# Designing a nanobody against ribosomal protein uL29

The target is uL29, a protein of the large ribosomal subunit, here from Archaea.

Target sequence: MAILRSDEIQGMDDSEMDERLTQLRKELMKINGVLASGGIPEDVGKAREIKRTIARIKTIKTQKTRGMGSKAQIKGKGEVSKKR

The site combines the target's N-terminal loop with two helical stretches, where charged side chains are mixed with a few hydrophobic ones. The binder is a nanobody (VHH), with three variable loops, CDR1 to CDR3, on a supporting framework.

Starting nanobody: QVQLQESGGGLVQPGGSLRLSCAASGDISSIWYMGWYRQSPGKQRELVATIFDSGTTYHVYSVKGRFTISRENAKNAWYLQMNSLKPEDTGVYYCHARRIGEADSWGQGTQVTVSS

Folding the sequences together gives this model.
Amino acid sequence: MAILRSDEIQGMDDSEMDERLTQLRKELMKINGVLASGGIPEDVGKAREIKRTIARIKTIKTQKTRGMGSKAQIKGKGEVSKKR
Amino acid sequence: QVQLQESGGGLVQPGGSLRLSCAASGDISSIWYMGWYRQSPGKQRELVATIFDSGTTYHVYSVKGRFTISRENAKNAWYLQMNSLKPEDTGVYYCHARRIGEADSWGQGTQVTVSS
């Protein structure tokens, strides 16, 4: 189960999502270091939850870019899609 | 089960300060992630700040520099220090805890009102 819900991420702008990703990746690095030093099962669970959250943010970030790209696609609407 | 109890809410003037507290009891040994959320009238509940058991914190941009989340391990308590309060900070503030592999635990909420 992810740390952040999808609706919480949807409310972030790009820079906020990027900062959250940076912080989550730093936390994951700390946990991976603990696991390499003989961590416990709970540390594996922490890493899994952080990885899921990172993946969710990346997915939503891509969806927002695709949605914006779709809105900016005037090829089918404007009939000015002639390549150069 | 984890039980969460918020306190410290109230009415303050713009520019004032409040300190919210969240006390945890029950099976608290596996709490590894805490957050403060808020809900203003007519809006969805939004994240305010989070802290990992490692000490790594995050504050949303609208509160960064004004609010500080912290943890007092000896008391199993978490805090949200709120400075330079603005009317837009008004809302019900909720404490949120996660245990690994468990459902989220939420407090009942404490009202914060920033008004002259």

All structures and effects on binding described here come from computer predictions, not measurements. Residues are numbered sequentially along each chain, not by an antibody scheme. Each variant is built from and compared with the current lead, the best design so far.

## CDR2 and its neighbors on the target helices

What happens when W32F, F52W and R98Y are made together? W32 rests against target I3, K46, E49 and I50, and F52 against target I3, L24 and E27. R98 hydrogen-bonds to the target's M1 backbone and forms a salt bridge with its E49. The variant is predicted to weaken binding. It yields no reliable pose, and no single replacement can be blamed.

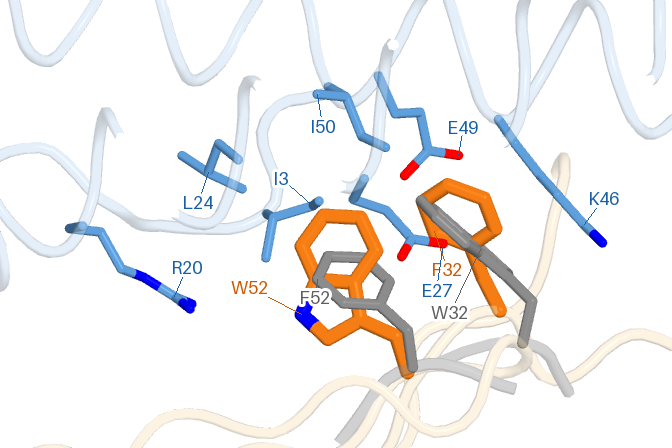
F52W and W32F laid onto the lead's pose near target I3, E27 and K46, with old side chains gray, new ones orange and target residues blue. Only one of the repeated predictions is pictured each time, with dashes for its possible hydrogen bonds; only those that persist from model to model count as bonds in the text.

What does D53G do? D53 forms a salt bridge with target K46 but also lies near the like-charged target E27. Glycine is predicted to destabilize the complex. The pose is uncertain, but losing the bridge or loosening the loop may outweigh any relief from repulsion.

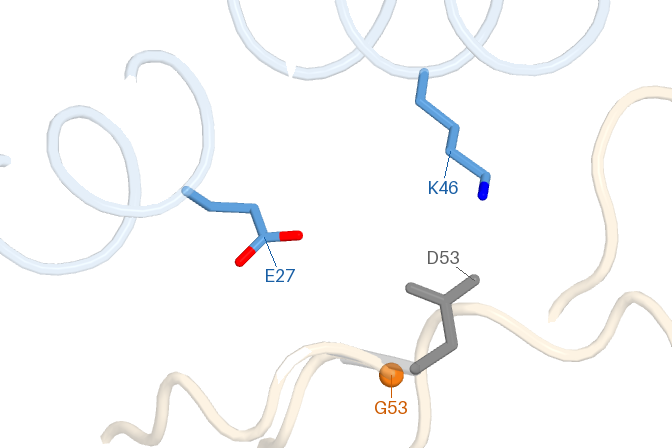
D53G beside target E27 and K46.

How does S54K fare, given that serine hydrogen-bonds to target E27? It is predicted to weaken binding, and no dependable pose emerges. Lysine could in principle pair with glutamate, but it may be too long here or be repelled by target K30.

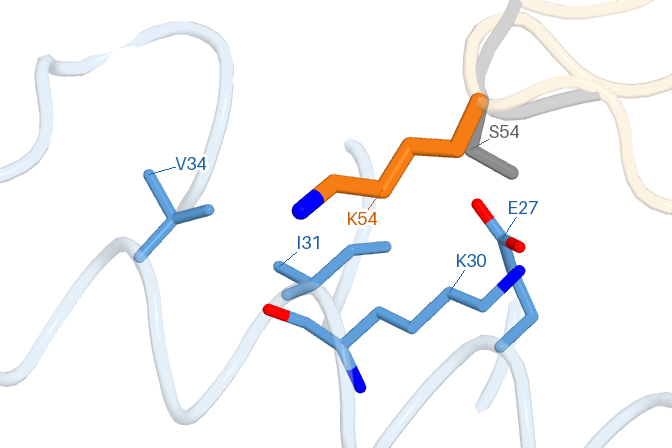
S54K laid onto the lead's pose near target E27, K30 and I31.

What follows from F52H, T56K and Y58V? F52 covers target I3, L24 and E27, while T56 hydrogen-bonds to target E27 and K30. Y58 hydrogen-bonds to target E16 and lies along E19, R20 and Q23. Together the replacements are predicted to destabilize the complex severely. The new contacts are unresolved, though shrinking two aromatic side chains and adding positive charge near target K30 are plausible costs.

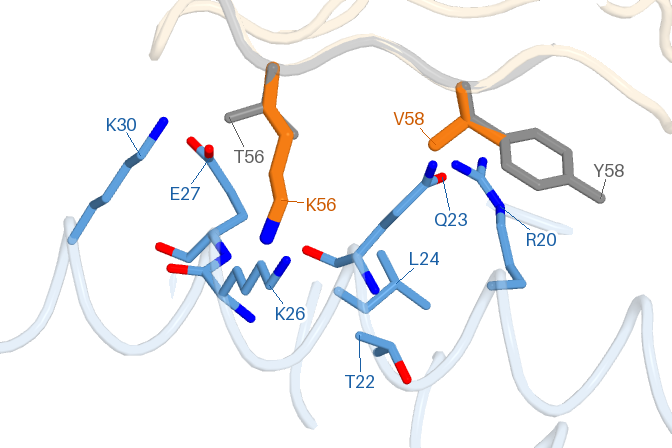
Y58V and T56K laid onto the lead's pose near target R20, Q23, E27 and K30.

Binder T50 hydrogen-bonds to target R20, so what does T50E bring? Glutamate is predicted to weaken binding, and the starting design remains the current lead. No trustworthy pose shows a salt bridge; perhaps the longer, charged side chain does not fit where threonine does.

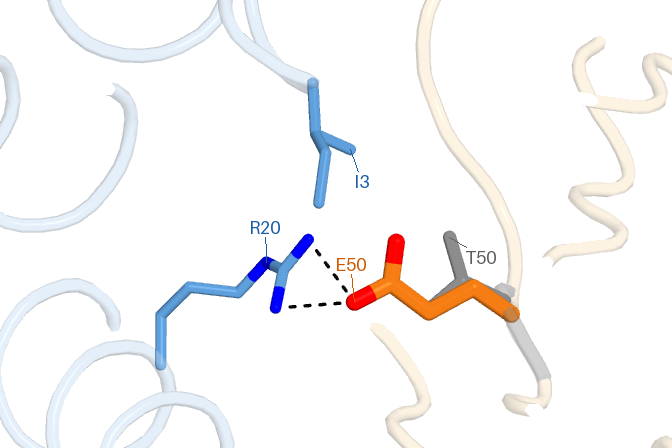
T50E beside target I3 and R20.

What about T57A, Y58L and I100Y? The T57 backbone hydrogen-bonds to target Q23, Y58 meets target E16, E19, R20 and Q23, and I100 in CDR3 touches target E42 and K46. This variant is predicted to stabilize the complex and becomes the current lead.

Y100 now spans target E42, G45, K46 and E49. L58 keeps target R20 and Q23, while A57 only grazes Q23. Elsewhere, the S54 backbone gains a hydrogen bond to target K30, and binder Y61 leaves target S15. The broader coverage by Y100 may explain the gain, but the three replacements are not separated.

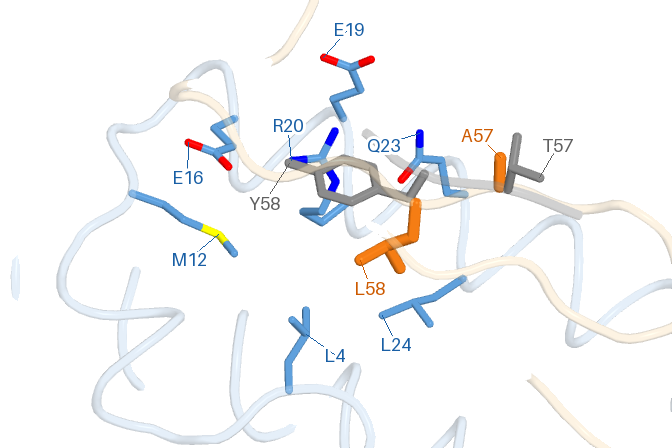
Y58L and T57A near target E16, E19, R20 and Q23.

## CDR1 and CDR3 around the target's N-terminus

What is the effect of W32F with R99L? W32 spans target I3, K46, E49 and I50, whereas R99 has no consistent partner on the target. The pair is predicted to weaken binding. F32 keeps only target I3, binder R98 turns from target E49 toward I3, R5 and E8, and Y100 loses target E42 and G45. The smaller ring probably cannot bridge the target's loop and helix as tryptophan does.

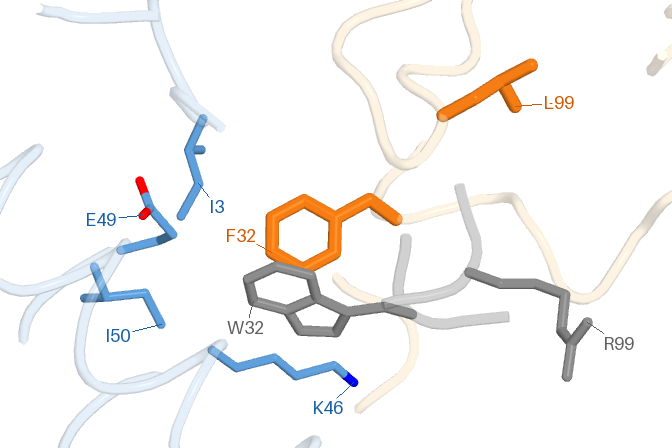
W32F and R99L with target I3, K46, E49 and I50.

And W32F with E102R and A103G? Of the three original residues, only W32 holds steady contacts, with that same target patch. The prediction is that this set destabilizes the complex. The pose shifts, F32 again retains only target I3, and R98 trades its salt bridge with target E49 for one with E8. R102 brushes target M1, and G103 brushes M1 and R5. The repeated loss of packing points to W32F, though it is not tested alone.

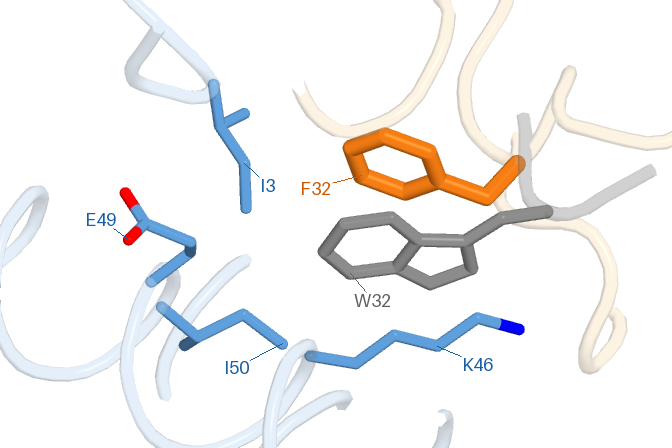
W32F beside target I3, K46, E49 and I50.

How do Y33I and R98Y change things? Y33 lies against target I3, and R98 links to the target's M1 backbone and E49. The replacements are predicted to strengthen binding, and both enter the current lead. I33 still meets target I3. Y98 hydrogen-bonds to both of arginine's partners and also packs against target M1, A2 and I3. A ring that adds packing while preserving polar contacts is a likely benefit, although I33 may contribute.

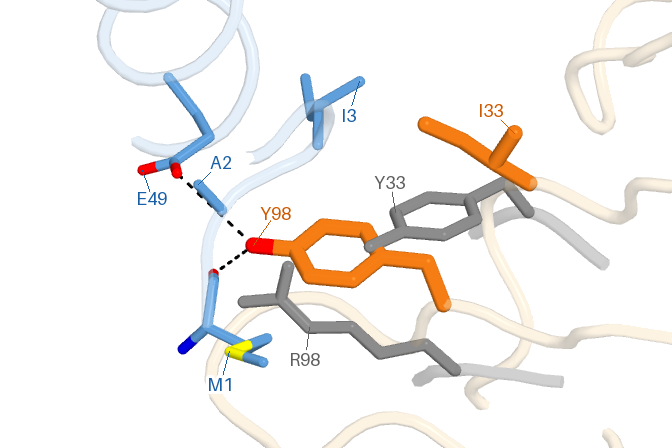
R98Y and Y33I near target M1, A2, I3 and E49.

## The aromatic contacts and their polar rim

What comes of T56D with D104V? T56 hydrogen-bonds to target E27 and K30, bonds through its backbone to Q23 and leans on K26. D104 rests on target M1. The variant is predicted to weaken binding sharply and has no reliable pose. Repulsion between the new aspartate and target E27 is one possible cause.

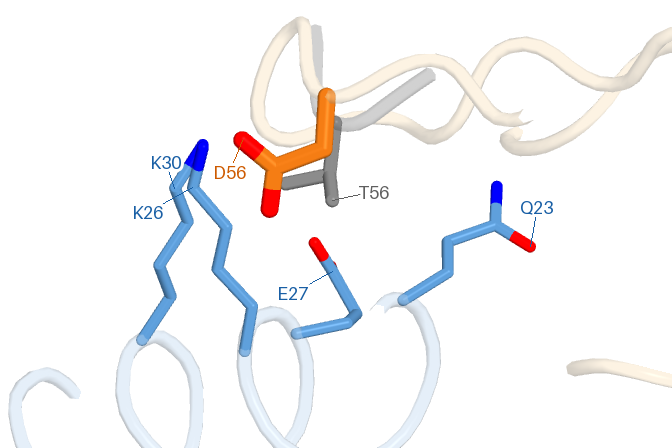
T56D laid onto the lead's pose near target Q23, K26, E27 and K30.

How does the interface respond to I33S, F52R and Y100S? In the current lead, I33 touches target I3, F52 covers target Q23, L24 and E27, and Y100 covers target E42, G45 and K46. A large destabilization is predicted, with no settled arrangement of the chains. Exchanging three packing side chains for small or charged ones probably removes too much nonpolar contact.

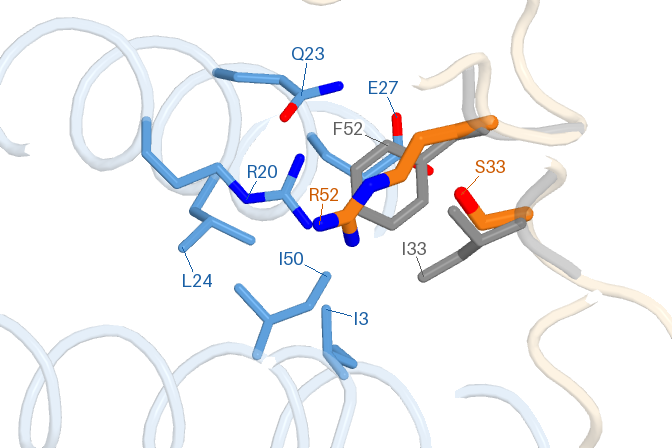
F52R and I33S laid onto the lead's pose near target I3, Q23, L24 and E27.

What if W32E, T50Q and S54D are combined? W32 sits on target I3, K46, E49 and I50. Binder T50 hydrogen-bonds to target R20 and Q23, and S54 to target E27. The combination is predicted to destabilize the complex greatly. Its contacts cannot be placed, but losing the tryptophan ring and setting an acid beside target E27 could both be costly.

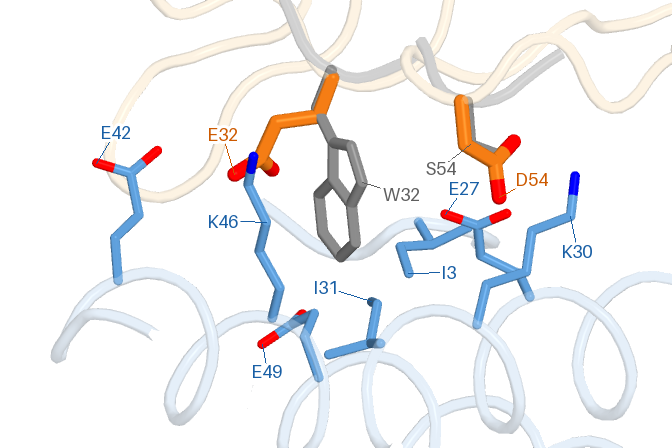
W32E and S54D laid onto the lead's pose near target I3, E27, K46 and E49.

What do F52I and Y100S do? The original rings lie on separate target stretches, F52 around L24 and Y100 around G45. Binding is predicted to weaken markedly, and the pose is undetermined. Isoleucine is still hydrophobic, so ring shape may matter at binder position 52, but Y100S could also account for the loss.

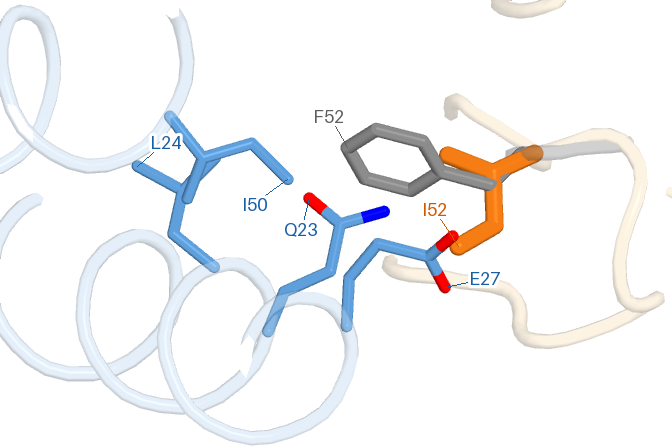
F52I laid onto the lead's pose near target Q23, L24, E27 and I50.

How do F52W, L58Y and Y100F compare with the current lead? F52 contacts target Q23, L24 and E27; L58 target E19, R20 and Q23; and Y100 target E42, G45 and K46. The variant is predicted to destabilize the complex.

W52 reaches target I3 and I50 but leaves Q23, and Y58 keeps leucine's partners. F100 touches target G45 and E49, giving up E42 and K46. Binder T50 and T56 both lose hydrogen bonds to target Q23, while the Y61 backbone gains one to target E16. The losses may outweigh the added contacts.

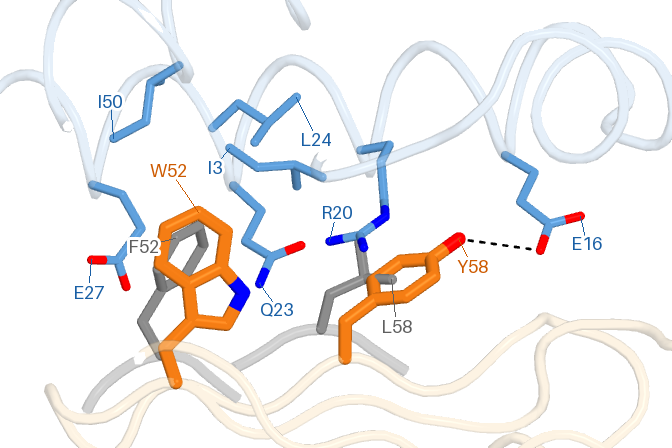
F52W and L58Y near target I3, R20, Q23, L24 and E27.

What results from I51V with F52L? I51 only skims target Q23, while F52 presses on Q23, L24 and E27. The pair is predicted to weaken binding substantially, leaving the pose in doubt. Loss of the flat ring is the likelier cause, although valine could alter how CDR2 is supported.

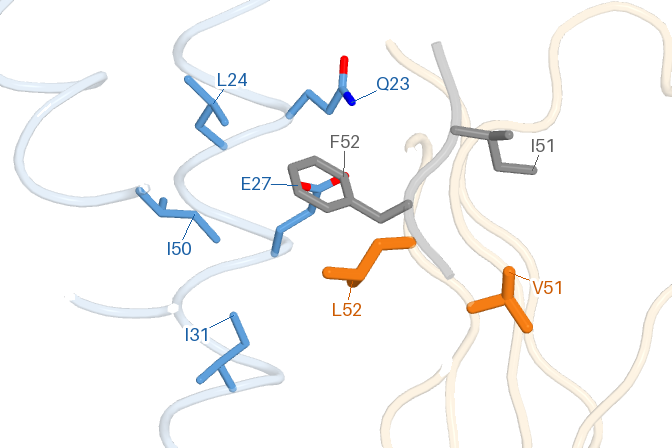
F52L and I51V near target Q23, L24 and E27.

## CDR3 and the flank of CDR2

What happens with L58Y, H59Y and Y98W? L58 lies along target E19, R20 and Q23, and H59 has no lasting target contact. Y98 packs against target M1, A2 and I3 and hydrogen-bonds to the M1 backbone and E49. These replacements are predicted to destabilize the complex. W98 touches target M1 and I3 but makes neither hydrogen bond, Y58 keeps only target Q23, and Y59 stays unengaged. T56 also loses its backbone bond to target Q23. Both the missing hydroxyl at position 98 and the reduced packing may matter.

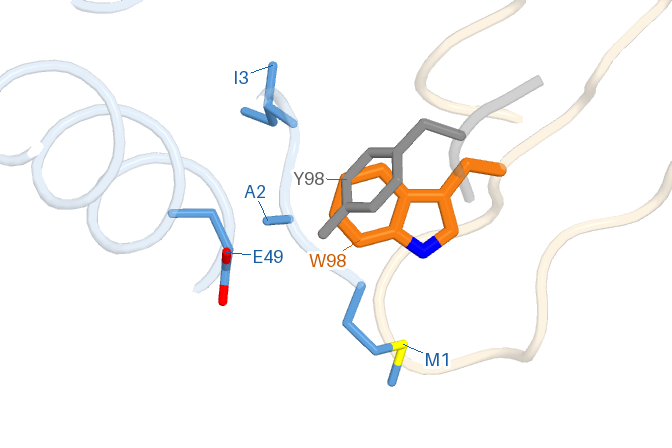
Y98W beside target M1, A2, I3 and E49.

What do L58Y and Y100F do as a pair? They alter the side chains covering target E19, R20 and Q23 and target E42, G45 and K46, respectively. The pair is predicted to weaken binding severely, and no reliable pose shows why. The loss is smaller when F52W accompanies the same replacements, which suggests that a side chain's value depends on the rest of the interface.

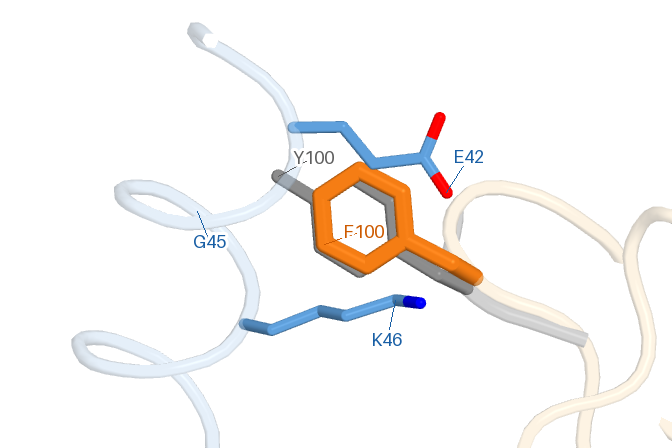
Y100F laid onto the lead's pose near target E42, G45 and K46.

What does A103G do alone, where alanine makes no steady target contact? It is predicted to stabilize the complex and joins the current lead. G103 only grazes target M1, so the contacts do not explain the gain; glycine may let CDR3 settle more comfortably. Its earlier appearance with W32F and E102R shows how a useful replacement can go unnoticed in a group.

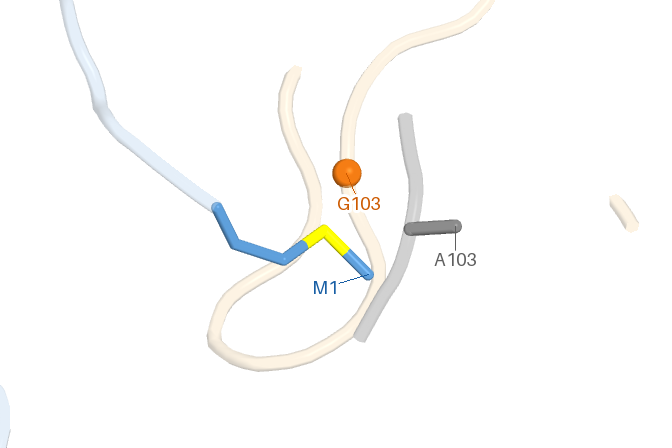
A103G beside target M1.

How does T56E fare? T56 packs against target K26 and E27, hydrogen-bonds to E27 and K30, and reaches Q23 through its backbone. This single replacement is predicted to destabilize the complex strongly and is not kept. The pose is unresolved. Since variants with lysine or aspartate here also lose ground, threonine's compact shape and hydroxyl may matter more than charge.

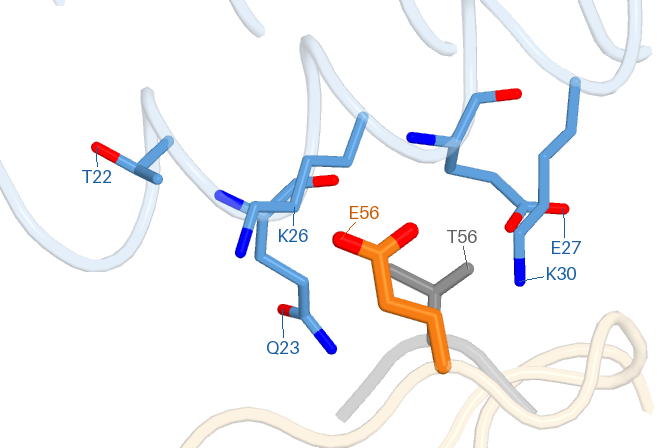
T56E laid onto the lead's pose near target Q23, K26, E27 and K30.

## The whole interface

The best design carries Y33I, T57A, Y58L, R98Y, I100Y and A103G. Together they are predicted to strengthen binding greatly over the start, and the interface is modelled with confidence.

Final nanobody: QVQLQESGGGLVQPGGSLRLSCAASGDISSIWIMGWYRQSPGKQRELVATIFDSGTALHVYSVKGRFTISRENAKNAWYLQMNSLKPEDTGVYYCHAYRYGEGDSWGQGTQVTVSS

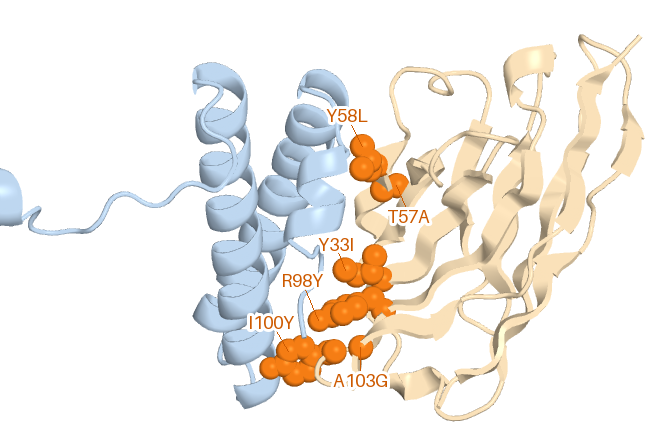
The final complex, with the target pale blue, the binder pale orange and side chains that differ from the start as orange spheres.

The predictions favor a binder whose aromatic side chains carry the interface: W32 across target I3, K46, E49 and I50; F52 on target Q23 and E27; Y98 on target A2 and I3, with a hydrogen bond to E49; and Y100 over target E42, G45 and K46. Aliphatic I33 and L58 add packing, and glycine suits position 103. Much of this evidence comes from grouped replacements, so it supports the combination more firmly than each member.

Along the target helix from R20 to K30, the predictions favor short hydroxyl side chains at binder positions 50, 54 and 56. Nearby, they favor keeping D53, which pairs with target K46. They argue against putting charges at those hydroxyl positions, even with an opposite charge close by, against trading the aromatic rings for small or charged side chains, and against assuming that one ring can stand in for another.